Q: The target is a nucleotide pyrophosphohydrolase from Bacillota: MMQAIYDMIQAFRLKKGWDQSDDPNVLAKSISVEAAELLECFLEDEYKLEDVKGELADVLMVALTLAMDLNLDVKELIETKLLEVDRKYADK

The starting minibinder is: QYPRRPRHPPQMGGLTQAELIDRMSGASLRYNDGVAFLQRKIDEAERELAATGSEEVARRLASLRFWHRELSAFAAGFKALLDAAIAEHAQ

Predicted starting complex, target first:
Amino acid sequence: MMQAIYDMIQAFRLKKGWDQSDDPNVLAKSISVEAAELLECFLEDEYKLEDVKGELADVLMVALTLAMDLNLDVKELIETKLLEVDRKYADK
Amino acid sequence: QYPRRPRHPPQMGGLTQAELIDRMSGASLRYNDGVAFLQRKIDEAERELAATGSEEVARRLASLRFWHRELSAFAAGFKALLDAAIAEHAQ
């Protein structure tokens, strides 16, 4: 299932001529940019789900692009981190 | 009321330095808007605590202050990165 997501993103990047990777630090800055837009959705008393969905998708796409460019398996990355977090909070 | 800032769909490759700076500039202002929002919530909670003495309000105020400090520190660091990128591009 994760492979289908990676394939969609890479196919889109190829279509747009974005198949040349940005420097990883540029992608990290881009994640921060999208995160700012997501945060903005919550700076009122109520949020609109439509806006949140759009900005969340943007954050995910750039973050997954960074992982793909670094040749990281996202499922494996998350599984490893979950074990670490579980150990850190074992008595909680 | 702040002027509306353009939002940019993500570009997952080929971003020029000028385009990156523009996007970071918008983000920096949005992080500052978050800090200002948290400050307004802190001011409201301080008034409510003074009026009620509520333990729940005191806990909420402590949480708001924590996030205000965290976001302020991040916003300052992000601005420094933006300023460095601007300076580099001008060279």

Where do they meet?

A: The binder's N-terminal loop lies against target Phe12, Trp18 and Met61 and an acidic patch including Glu34, Glu55 and Asp58. Its two helices cover the target's Val26 to Leu43 stretch, including Lys29, Glu37 and Glu40. Every structure here is modelled, so each effect on binding is a prediction, not a measurement.

Q: Taking the starting design as parent, are Gln11 to Met and Tyr31 to Leu favourable?

A: No, they are predicted to be unfavourable. The variant has no reliable pose. In the parent, Gln11 rests on target Trp18 and Tyr31 hydrogen-bonds to the target backbone at Ser32 and Ala36. Leucine cannot make those bonds, which may matter.

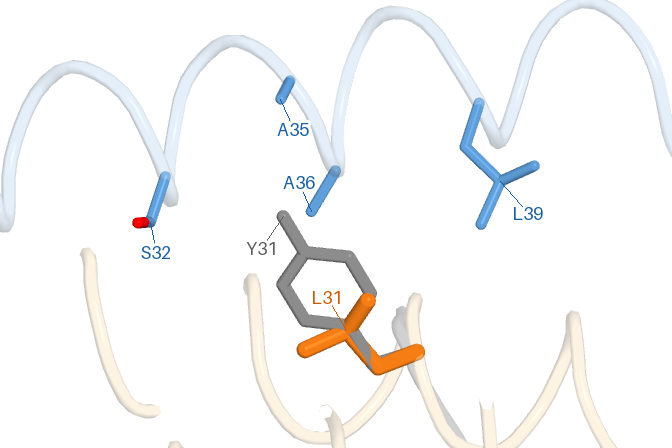
Tyr31 to Leu beside target Ser32, Ala36 and Leu39, with the old side chain gray, the new orange and target residues blue. These views use one predicted model apiece and draw its polar contacts as dashes; some don't hold up in repeat predictions, and the text doesn't count them.

Q: How do Gln11 to Met and Ala27 to Trp alter the interaction?

A: It is predicted to be greatly diminished. Again the pose is uncertain. Ala27, in the binder's first helix, sits against target Val33, where tryptophan may be too bulky, though the loop substitution could contribute.

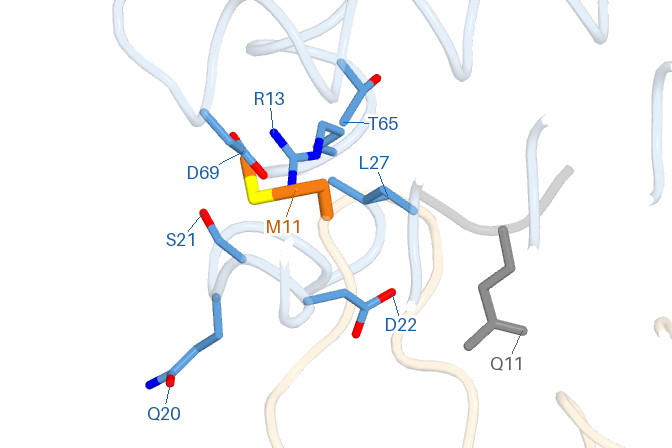
Gln11 to Met, overlaid on the parent's pose, near target Arg13, Asp22 and Leu27.

Q: Might Pro10 to Phe with Gln11 to Arg bind more poorly?

A: No, predicted binding is similar. Phenylalanine keeps proline's contacts with target Glu34 and Asp58 and adds Met61 and Val62, while arginine stays on Trp18. Losses elsewhere, including binder Arg30's salt bridge to target Glu37, may offset the gains.

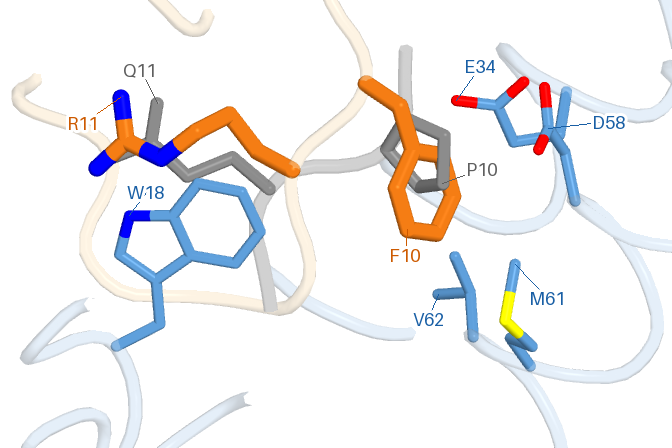
Pro10 to Phe and Gln11 to Arg near target Trp18, Glu34, Asp58 and Met61.

Q: How does Arg23 to Trp with Phe74 to Tyr stack up against the parent?

A: Behind it in predicted binding. Arg23 lies against target Val33, and Phe74, in the second helix, grazes target Ser32. The variant cannot be placed confidently, so contacts offer no explanation.

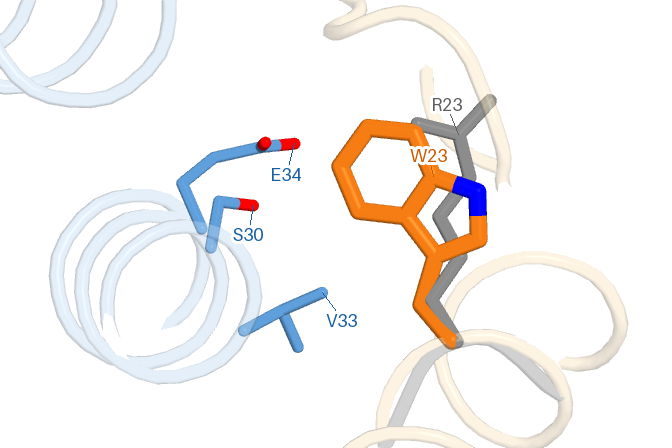
Arg23 to Trp near target Ser30, Val33 and Glu34.

Q: Would Gly14 to Val and Met24 to Phe tighten or loosen the grip?

A: Loosen it, by prediction. No dependable pose emerges. Gly14's backbone hydrogen-bonds to target Asp22, and Met24 leans on target Lys29; a branched residue in the loop or a rigid ring on the helix may fit poorly.

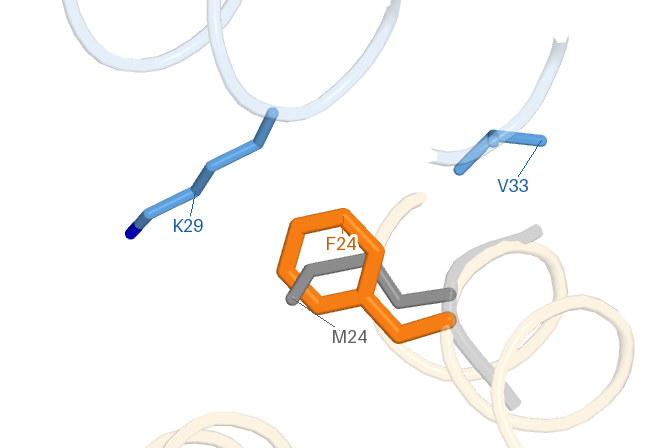
Met24 to Phe near target Lys29 and Val33.

Q: Gln11 to Lys with Phe37 to Tyr binds about as well as the parent. True or false?

A: False; it is predicted to bind better and becomes the parent. The new residues keep their target partners, Trp18 and Leu43 respectively, and binder Leu15 gains a backbone hydrogen bond to target Asp22. Lysine may suit this acidic target, but neither substitution is isolated.

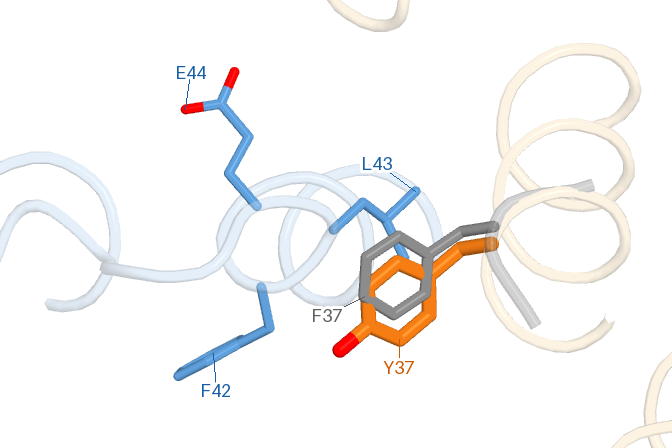
Phe37 to Tyr near target Phe42, Leu43 and Glu44.

Q: Are Gly14 to Asp and Tyr37 to Arg favourable?

A: No, the prediction is unfavourable. Arg37 keeps target Leu43, adding a bond to its backbone and a salt bridge to Asp45. Asp14 retains the bond to target Asp22 but sits near target Asp19, and repulsion may outweigh the gains.

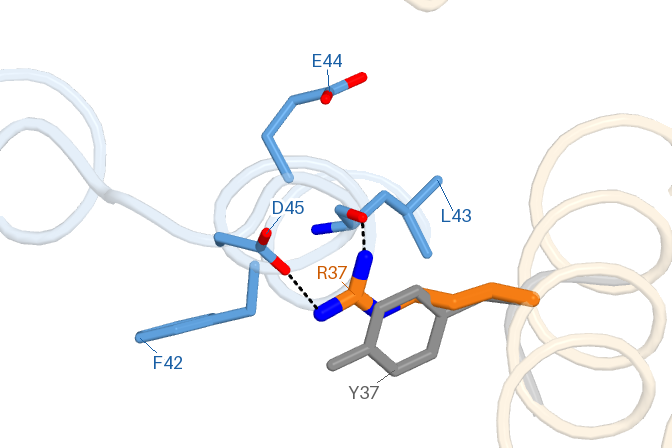
Tyr37 to Arg near target Leu43, Glu44 and Asp45.

Q: What do Lys11 to Met and Met12 to Phe do to the interaction?

A: They are predicted to diminish it. Met11 still touches target Trp18 but carries no charge. Phe12 trades target Met61 for Thr65, and binder Leu15 loses its bond to target Asp22. Flexible methionine may fit this hydrophobic pocket better than a ring.

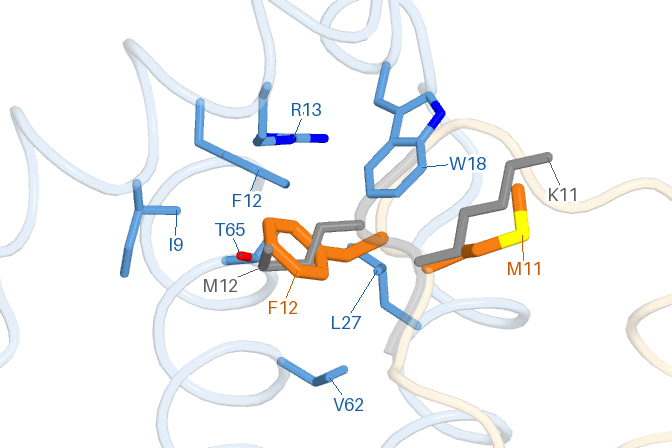
Lys11 to Met and Met12 to Phe near target Phe12, Arg13, Trp18 and Thr65.

Q: Should Pro3 to Val with Leu81 to Val bind more poorly?

A: No, it is expected to bind better, and both carry forward. Val3 only grazes target Glu40, much as proline does, and Val81 newly brushes target Lys29. The gain may be indirect: binder Tyr2 now hydrogen-bonds to target Glu40 and rests on Leu43, perhaps because the loop is freer without proline.

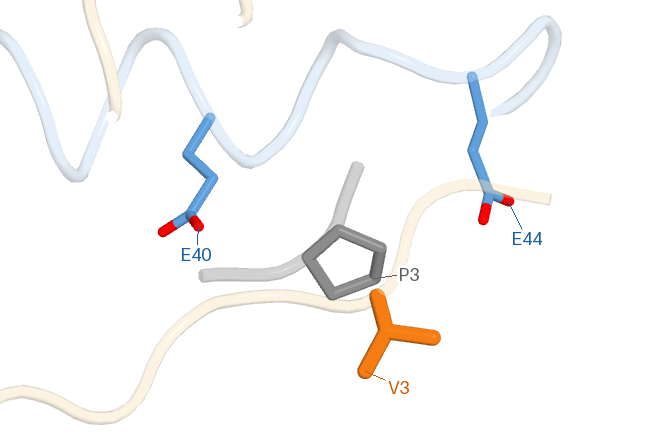
Pro3 to Val near target Glu40 and Glu44.

Q: Where does Pro10 to Ser with Lys11 to Ala stand against this parent?

A: Far behind in predicted binding. Serine hydrogen-bonds to target Glu34 and Asp58 but no longer packs against Glu34, and alanine still touches target Trp18. The new bonds apparently cannot repay the lost nonpolar bulk and positive charge.

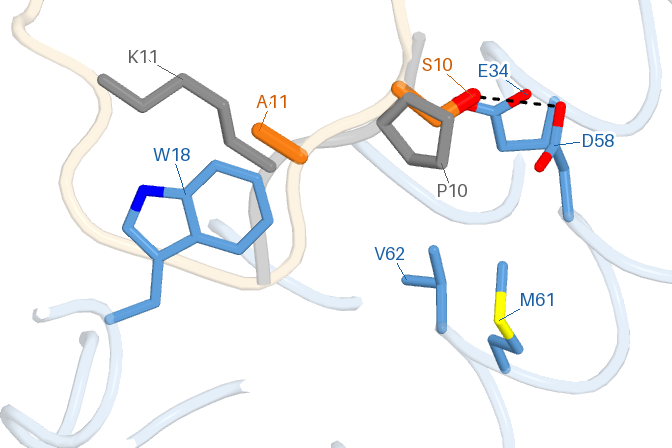
Pro10 to Ser and Lys11 to Ala near target Trp18, Glu34 and Asp58.

Q: Do Tyr37 to Leu and Ala87 to Glu tighten or loosen the grip?

A: Probably neither, in the models. Leucine keeps target Leu43 while letting go of Glu44, and position 87 makes no lasting contact either way. An aromatic ring seems dispensable at binder position 37.

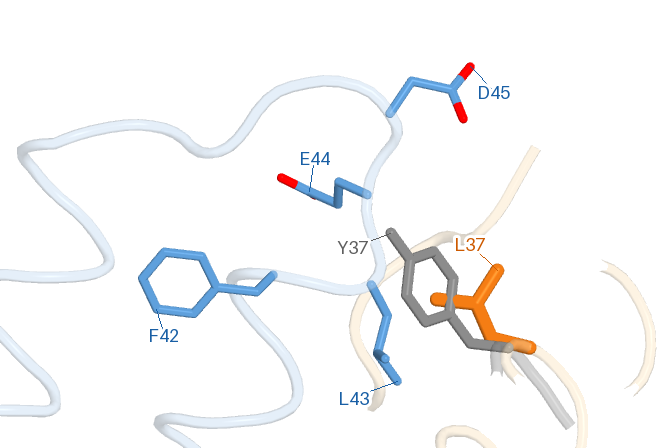
Tyr37 to Leu near target Leu43, Glu44 and Asp45.

Q: Arg30 to Leu with Tyr37 to Phe binds about as well as the parent. True or false?

A: False; predicted binding is far worse. Leu30 still lies against target Ala36, Glu37 and Glu40, but the salt bridge to Glu40 is gone. Phe37 loses target Glu44, as leucine does without evident harm, so the missing charge is the likelier cause.

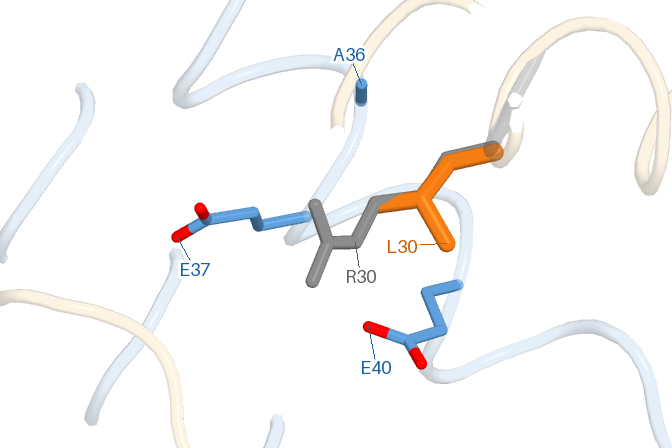
Arg30 to Leu near target Ala36, Glu37 and Glu40.

Q: Is Tyr2 to Phe with Leu15 to Glu a favourable change?

A: No, it is predicted to be strongly unfavourable. Without the hydroxyl, position 2 leaves target Glu40 and Leu43. Glu15 loses the backbone bond to target Asp22 and brings negative charge near it. Binder Arg4 also loses its bridge to target Glu55, suggesting a shifted loop.

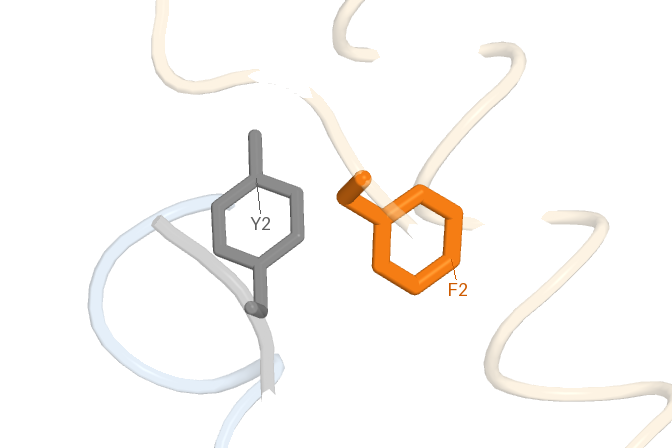
Tyr2 to Phe, with the parent overlaid on the variant's pose and no target residue near enough to draw.

Q: How do Arg4 to Tyr and Arg40 to Leu affect the interaction?

A: It is greatly diminished in the prediction. Arg4 forms salt bridges with target Glu40, Asp51 and Glu55, whereas tyrosine finds no stable partner, and binder Tyr2 also loses target Glu40. Binder Arg40 only skims target Leu43, so losing Arg4 probably matters more.

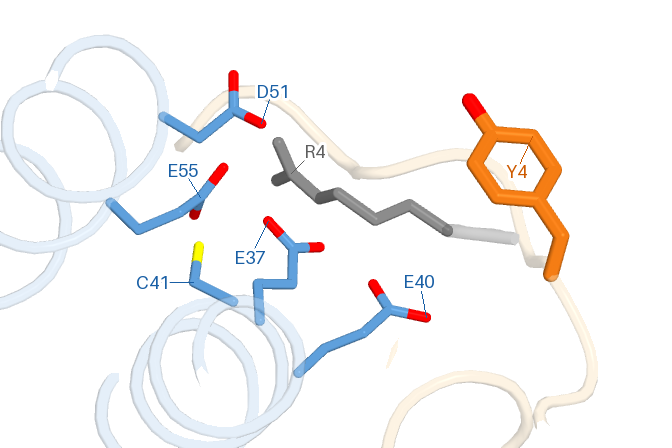
Arg4 to Tyr near target Glu40, Asp51 and Glu55.

Q: Might Leu20 to Arg with Arg30 to Leu bind more poorly?

A: Yes, much poorer binding is expected. Arg20 keeps target Val26 but loses Lys29, possibly through repulsion. Leu30 again forfeits the salt bridge to target Glu40, strengthening the suspicion that this position needs a positive charge.

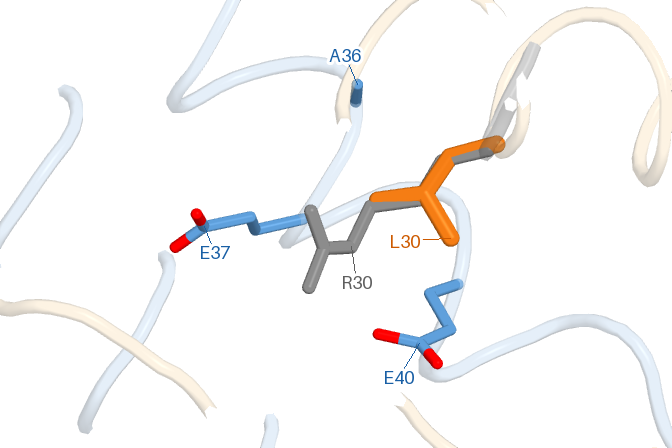
Arg30 to Leu beside target Ala36, Glu37 and Glu40.

Q: How does Gln1 to Asp with Ala27 to Gln compare with the parent?

A: It falls far behind in predicted binding, with no trustworthy pose. Gln1 brushes target Glu44, which could repel aspartate. Glutamine at 27, like tryptophan, may be too large to sit against target Val33.

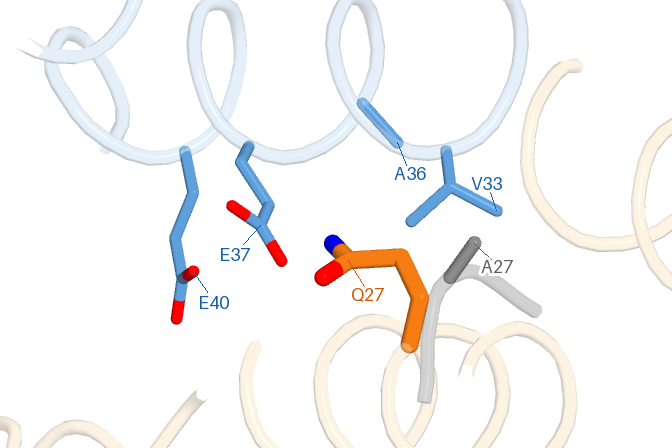
Ala27 to Gln near target Val33, Ala36 and Glu37.

Q: Would Pro10 to Val and Ala85 to Asp tighten or loosen the grip?

A: Tighten it, the models suggest, and this becomes the parent. Valine preserves the packing against target Glu34 and Asp58. Asp85, in the second helix, forms a salt bridge with target Lys29 where alanine has no lasting contact. That bridge plausibly helps, though valine may share the credit.

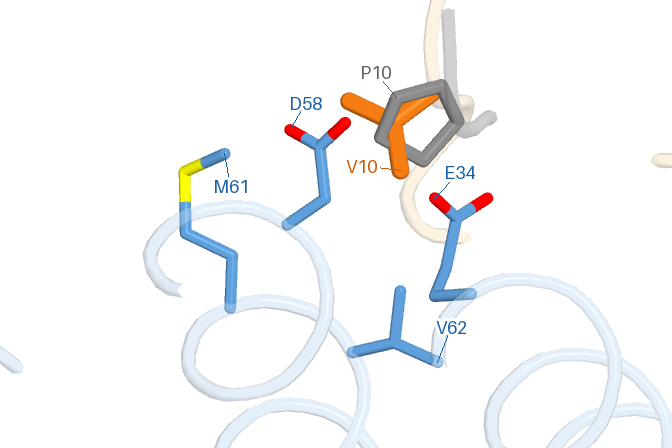
Pro10 to Val near target Glu34, Asp58 and Met61.

Q: Arg30 to Lys with Val81 to Gln binds about as well as the parent. True or false?

A: True, predicted binding is about equal, so the parent stays. Lysine bridges to target Glu37 instead of Glu40, and Gln81 lies more fully against target Lys29. Either positive side chain seems to serve at position 30.

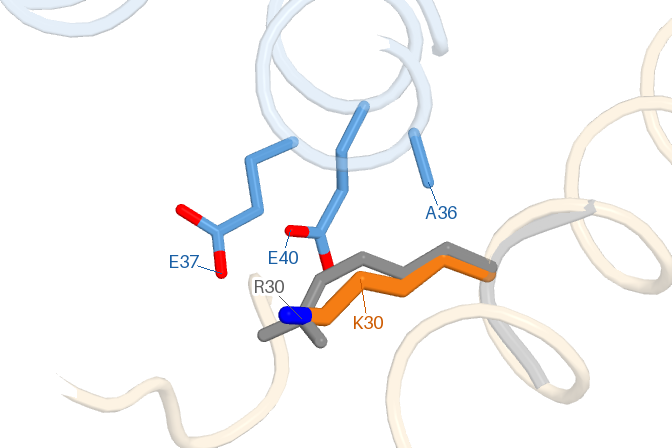
Arg30 to Lys near target Ala36, Glu37 and Glu40.

Q: Which design is best overall?

A: The one combining Pro3 to Val, Pro10 to Val, Gln11 to Lys, Phe37 to Tyr, Leu81 to Val and Ala85 to Asp. Its modelled interface is confident, and it is predicted to bind far better than the starting design: QYVRRPRHPVKMGGLTQAELIDRMSGASLRYNDGVAYLQRKIDEAERELAATGSEEVARRLASLRFWHRELSAFAAGFKAVLDADIAEHAQ

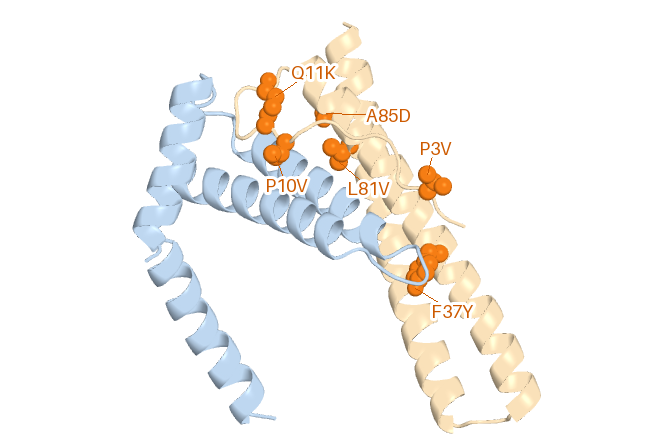
The final complex, with the target pale blue, the binder pale orange and substituted side chains as orange spheres.

Q: What does this target want from a binder?

A: The predictions favour complementary charge: binder Arg4 among target Glu40, Asp51 and Glu55, arginine or lysine at 30 beside target Glu37 and Glu40, and Asp85 facing target Lys29. They also favour hydrogen-bonding tyrosines at binder positions 2 and 31, a nonpolar residue at 10, Lys11 on target Trp18, Met12 in the neighbouring pocket, and a residue at 37 that covers target Leu43.

They disfavour enlarging binder Gly14 or Ala27, placing acids near target Asp19 and Asp22, and removing the positive charge at binder position 4 or 30. Because the substitutions come in pairs, each preference remains an inference.